The surface this binder covers on the Flavobacterium DUF3168 domain-containing protein spans a helix, the loop leading into it and neighboring strands. It mixes aromatic side chains with charged and polar ones, and our 73-residue minibinder meets it with its second and third helices.

Target sequence: MLEVSDQLVEFLLGENVFTSVMDDRLSPVVSSVDEVYPFANYIVRDQAGQSKDGDMYSLTLLFYFEQNSYRKCAEFLDQMKPIVKENYDWLNSEIEFVESDQSFVGVINFNKI

Starting binder: NALLEYILRKFPDNPNVQDVAEYALEARKEGASRGELARIYRTLYEVLDYLAKTDPSYAEAAEQVRAVYEALQ

The predicted pose of the binder on its target:
């Protein structure tokens, strides 16, 4: 669990595409109203019994962009998709509109085996 | 395309509506897939529907965008 989280963090902080937008604003899925946009969260979930060779991990990246930034969110998601696909088992991507903040969240779901 | 241009003209002062509608128009011009367009129109609908809750001038546009999204499914 910690090893997978540490590997994900090391991977993202080593990618210029990621750091050029998010800098080091990457944290586990704990949101704060004090966070400076844009920022990223990650979720790591352990999925027992899914692989004959061991555990599988379900991973989610959340890219938080402020209101009036739909284009920035969409472009960043498009840039990150191939990077995730090359290193992980990419599942899907989407953008969610968060009504309370009128903001946009880019989401990438993927697996590590 | 006429719907997106209408929305851009009708709601020039709402930046979220402008941003998403402009992105949708560009995506159509660049030949985005049916699935990608559906996702963009869904987001535009969600923005317009939210605004319509307090300003009914958005309601007709929200319904028209919903119809396009459903046709792309």
């Amino acid at each position: 669990m910690l090893e997978v989280s540490d590997q994900l963090v090391e991977f993202l902080l080593g990618e210029n595409v990621f750091t050029s937008v998010m800098d080091d604003r990457l944290s586990p899925v704990v949101s704060s109203v004090d966070e400076v946009y844009p920022f990223a969260n990650y979720i790591v979930r352990d999925q027992a019994g899914q692989s004959k060779d061991g555990d599988m991990y379900s991973l989610t990246l959340l890219f938080y962009f402020e209101q009036n930034s739909y284009r920035k969110c969409a472009e960043f998601l498009d840039q990150m998709k191939p990077i995730v696909k090359e290193n992980y088992d990419w599942l899907n991507s989407e953008i969610e509109f968060v009504e309370s903040d009128q903001s946009f969240v880019g989401v990438i779901n993927f697996n590590k085996i | 395309n006429a719907l997106l241009e209408y929305i851009l003209r009708k709601f020039p002062d709402n930046p979220n509506v402008q941003d998403v509608a402009e992105y949708a128009l560009e995506a159509r011009k660049e030949g985005a897939s049916r699935g990608e367009l559906a996702r963009i129109y869904r987001t535009l609908y969600e923005v317009l529907d939210y605004l319509a809750k307090t300003d009914p001038s958005y309601a007709e546009a929200a319904e028209q965008v919903r119809a396009v999204y459903e046709a792309l499914q």

Nothing here is measured: structures and binding effects alike are computational predictions. Each candidate adds mutations to the baseline, the best binder so far.

## Candidate 1

Problem: Does binding rise after R39N, T43V and Y50F?

Solution: Yes, predicted binding rises sharply, and this becomes the baseline. All three mutations sit in helix 3. Where R39 had no lasting contact, N39 touches target E94 and hydrogen bonds to the backbone of target I95. V43 swaps a hydroxyl for a methyl, adding target I95 to its contacts with Y70 and F104. F50 keeps tyrosine's partners. A closer hydrophobic fit and the new hydrogen bond may both contribute.

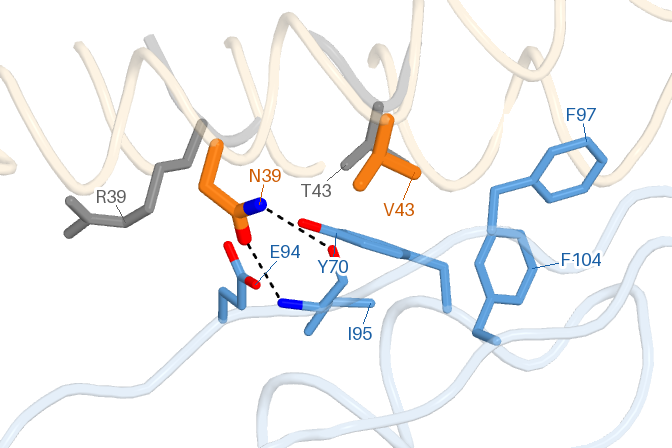
T43V and R39N, with old side chains gray, new ones orange, and target residues including Y70, E94 and I95 blue. Only one of the repeated predictions is pictured each time, with dashes for its possible hydrogen bonds; some don't hold up in repeat predictions, and the text doesn't count them.

## Candidate 2

Problem: Do Y23V, E26D and K53A make a better or a worse binder?

Solution: Neither; the prediction is comparable, so the baseline stays. In helix 2, V23 still meets target Y70 and R71 but loses A74 and D78, while D26 preserves the salt bridge to R71. A53 gives up the bridge to target E99. The contacts don't readily explain why these losses are tolerated.

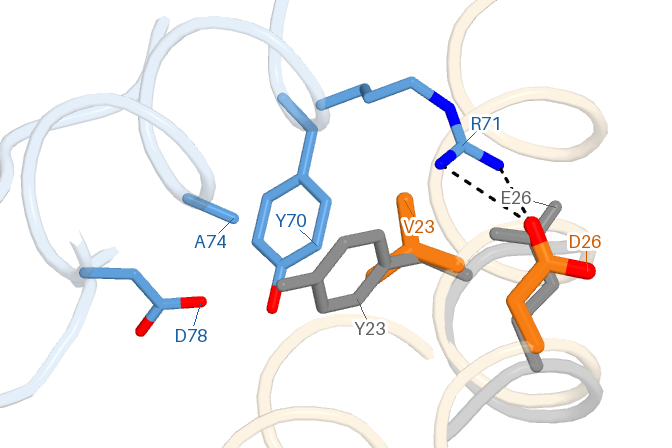
Y23V and E26D beside target Y70, R71, A74 and D78.

## Candidate 3

Problem: Would ordering N16A, N39H and L51R give me a better binder?

Solution: No, a far worse one is predicted, with no reliable placement on the target. Alanine cannot reproduce the side-chain hydrogen bonds from binder N16 to the backbone of target N68 and Q102. That is one plausible cause, and replacing N39 is another.

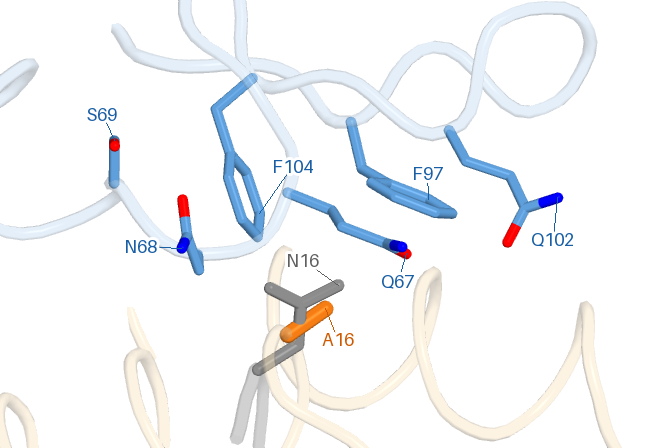
N16A near target N68, Q102 and F104.

## Candidate 4

Problem: Do I40V, L51F and K53E leave the target bound more firmly?

Solution: No, less firmly in the model. Along helix 3, V40 rests against target Y70 and F51 grazes target Q102. E53 turns a salt bridge with target E99 into two neighboring negative charges, making repulsion a likely culprit.

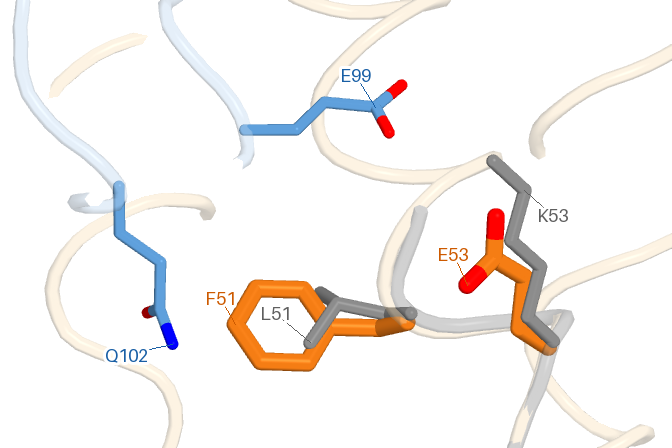
K53E and L51F with target E99 and Q102.

## Candidate 5

Problem: Does binding rise with N39T and K53E?

Solution: No, computed binding falls steeply. E53 again faces target E99, and T39 loses both the contact with target E94 and the hydrogen bond to I95. Threonine may be too short to stand in for asparagine.

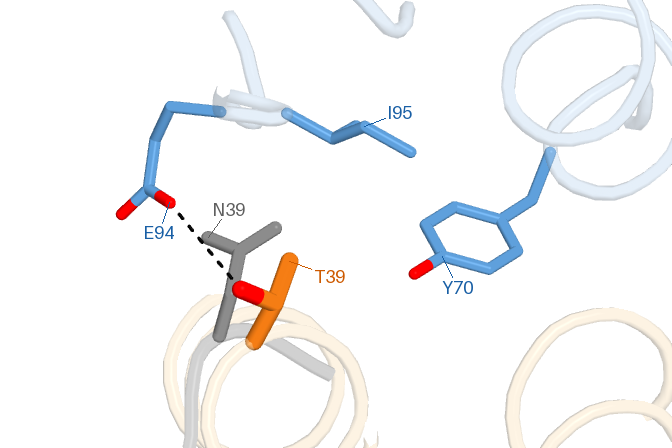
N39T beside target Y70, E94 and I95.

## Candidate 6

Problem: Is the binder better or worse with N1S, L51Q and T54S?

Solution: Better, by prediction, and all three carry forward. Q51 brushes target Q102, perhaps a more suitable neighbor for an amide than for leucine. Binder positions 1 and 54 make no persistent target contact before or after, so the gain is largely unexplained.

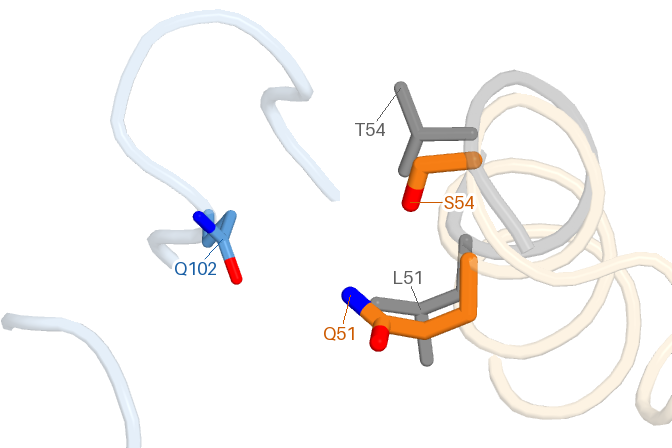
L51Q and T54S with target Q102.

## Candidate 7

Problem: Would Y23L, E26N and E46Q give me a better binder than I have now?

Solution: No, the prediction is much worse, and no dependable bound arrangement emerges. Leucine lacks the hydroxyl that Y23 offers target D78, and asparagine lacks the charge that E26 offers target R71. Either could matter, as could altering E46, which lies against target F97 in the baseline.

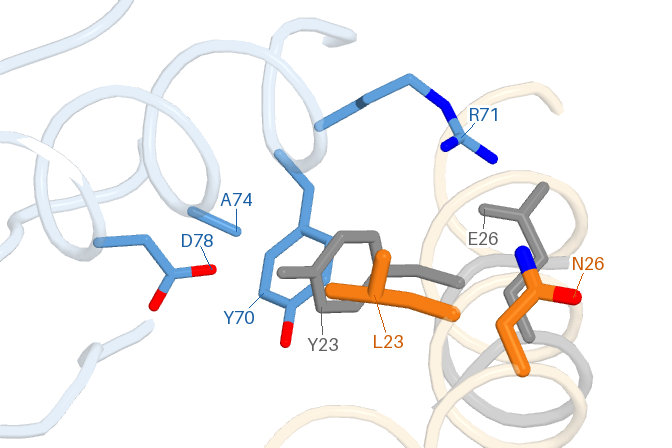
Y23L and E26N near target Y70, R71, A74 and D78.

## Candidate 8

Problem: Is the target held more firmly after I7V and K53R?

Solution: Yes, more firmly in the model, giving a new baseline. R53 keeps the salt bridge to target E99, where arginine's broad charged tip may pair better than lysine's. V7, in helix 1, stays off the interface but could affect the binder's own packing, so the credit cannot be assigned.

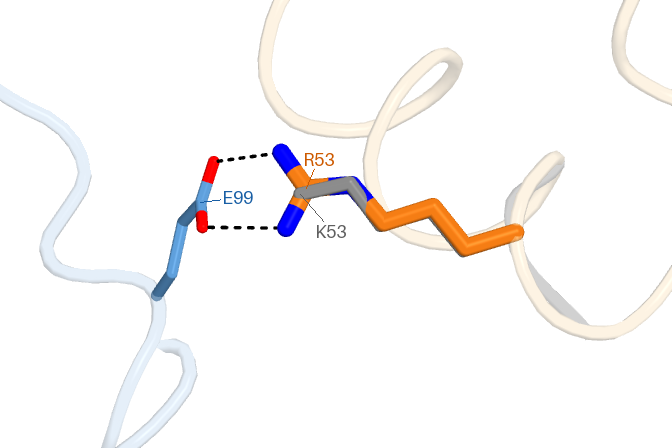
K53R beside target E99.

## Candidate 9

Problem: Do E36N and F50A raise binding?

Solution: No, predicted binding falls. The F50 ring lies against target F97, E99 and Q102, whereas alanine reaches only E99. Binder N16 also loses its hydrogen bond to target Q102. N36 gives up just a glancing contact with target K81, so the missing ring seems the likelier cause.

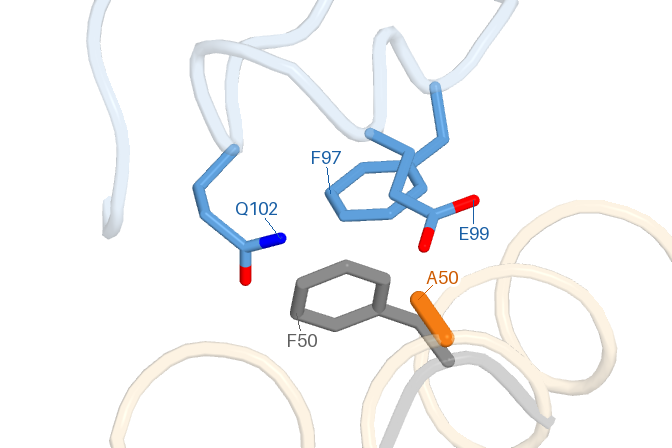
F50A with target F97, E99 and Q102.

## Candidate 10

Problem: Do D19E, E26D and E46R improve the binder or worsen it?

Solution: Neither; it is computed to be comparable, and the baseline stands. The longer E19 keeps a hydrogen bond to the backbone of target Y70 but loses its hold on R71. D26 retains its salt bridge, while R46 adds one to target E99 and a hydrogen bond to the F97 backbone. Gains and losses may cancel.

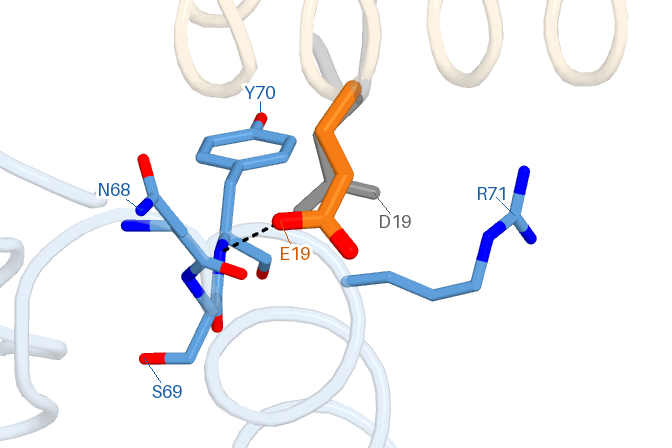
D19E near target N68, S69, Y70 and R71.

## Candidate 11

Problem: Would I get a better binder by ordering E26R, V43G and R53S?

Solution: No, a far worse one is expected. Glycine removes the side chain nestled among target Y70, I95 and F104. R26 puts positive charge beside target R71, and S53 drops the bridge to target E99. Binder N39 loses its strand contacts too, so the damage is probably shared.

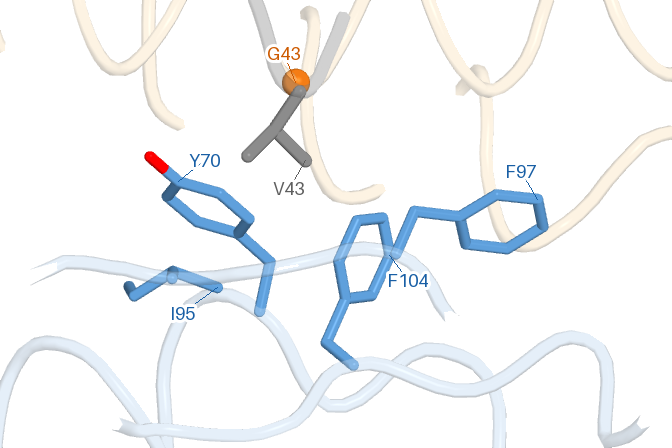
V43G among target Y70, I95, F97 and F104.

## Candidate 12

Problem: Do E46Y, F50Y and R53H give a firmer grip than the baseline?

Solution: No, the modelled grip is much weaker. Y46 still touches target F97, but Y50 loses that ring while gaining a hydrogen bond to target Q102. H53 no longer pairs with target E99, and binder N16 and R42 each lose a hydrogen bond to the target backbone. The new bond apparently cannot compensate.

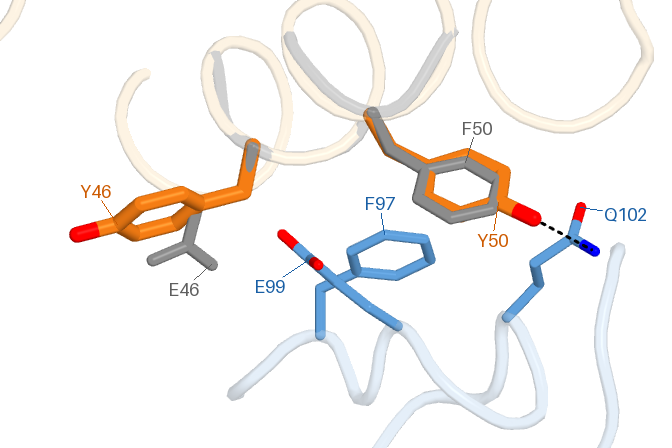
F50Y and E46Y beside target F97, E99 and Q102.

## Candidate 13

Problem: Does binding go up after E26M, N39H and R42K?

Solution: No, it drops sharply in the prediction. Neutral M26 cannot form a salt bridge with target R71. H39 and K42 both lose hydrogen bonds to the backbone of target I95, and K42 loses the bridge to target E94. Keeping a charge does not guarantee keeping its contacts.

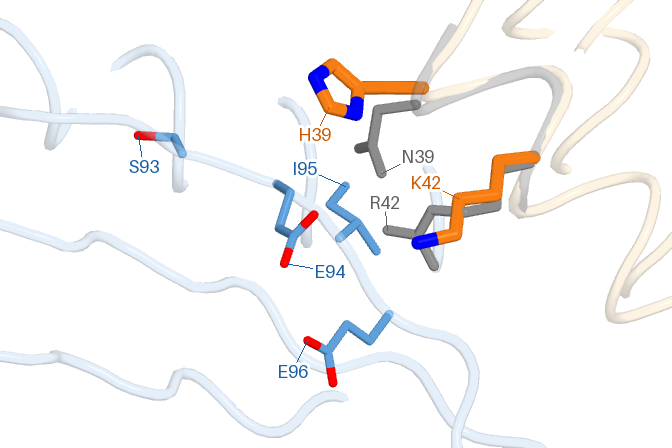
N39H and R42K along target S93, E94, I95 and E96.

## Candidate 14

Problem: Do D19T and E26K turn this into a better or a worse binder?

Solution: A worse binder, the model says. T19 touches target N68, Y70 and F104 but forfeits aspartate's hydrogen bonds to the Y70 and R71 backbone. K26 brings a like charge to target R71. Both mutations remove an acid near that arginine, which probably explains the decline.

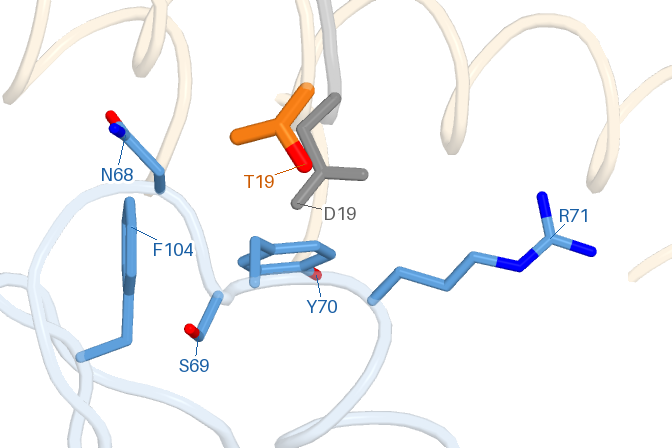
D19T with target N68, Y70, R71 and F104.

## Candidate 15

Problem: Would ordering N16K, V20I and N39M improve on my current binder?

Solution: No, it is predicted to be far worse. K16 still reaches target N68 and Q102, but without asparagine's side-chain bonds to their backbone. I20 keeps valine's partners, target Y70 and F104, while M39 loses the hydrogen bond to target I95. Small amides seem better suited to these backbone sites.

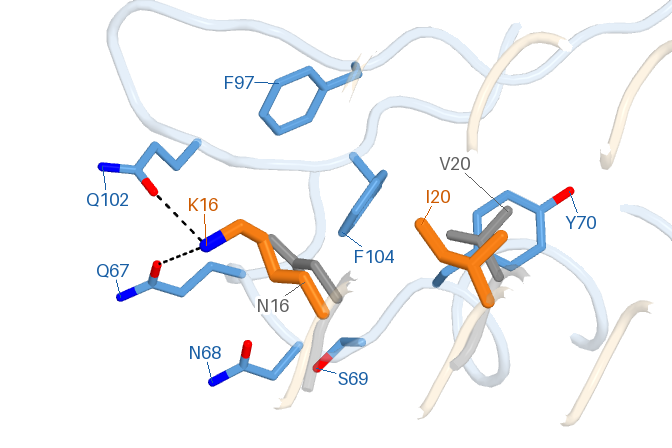
N16K and V20I near target N68, Y70, Q102 and F104.

## Candidate 16

Problem: Does P15G leave the target bound more firmly?

Solution: Yes, more firmly by prediction, and the mutation is kept. In helix 2, G15 makes less contact with target N68 than proline does, but neighboring N16 gains a backbone hydrogen bond to N68, one also seen in the starting design. Glycine's flexibility may let this segment settle against the target loop.

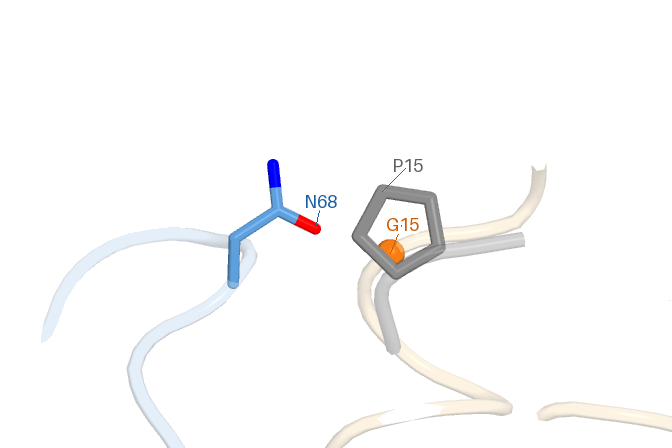
P15G beside target N68.

## What this target wants

Candidate 16 is the best design, predicted to bind far better than the start and with a confidently modelled interface. It carries N1S, I7V, P15G, R39N, T43V, Y50F, L51Q, K53R and T54S.

Final binder: SALLEYVLRKFPDNGNVQDVAEYALEARKEGASRGELANIYRVLYEVLDFQARSDPSYAEAAEQVRAVYEALQ

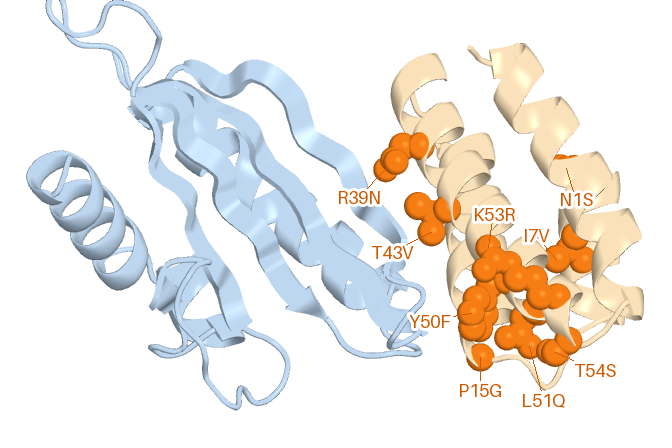
The final complex, with the target pale blue, the binder pale orange and side chains that differ from the start as orange spheres.

The predictions favor a hydrophobic center, with binder V20, V43, V47 and F50 covering target Y70, I95, F97 and F104. Binder Y23 lies along the target helix, though valine is tolerated there in one combination.

Around that center, they favor side chains that hydrogen bond to the target backbone: binder N16 to N68 and Q102, D19 to Y70 and R71, and N39 and R42 to I95. They also favor complementary charges, with an acid at binder position 26 facing target R71 and arginine at 53 facing target E99. Glycine at 15 is the only mutation tested alone, so the other preferences are inferred from combinations and contacts.

The changes to avoid, on these predictions, are placing like charges beside target R71 or E99, stripping the side chains from binder positions 43 or 50, and replacing the asparagines at 16 and 39.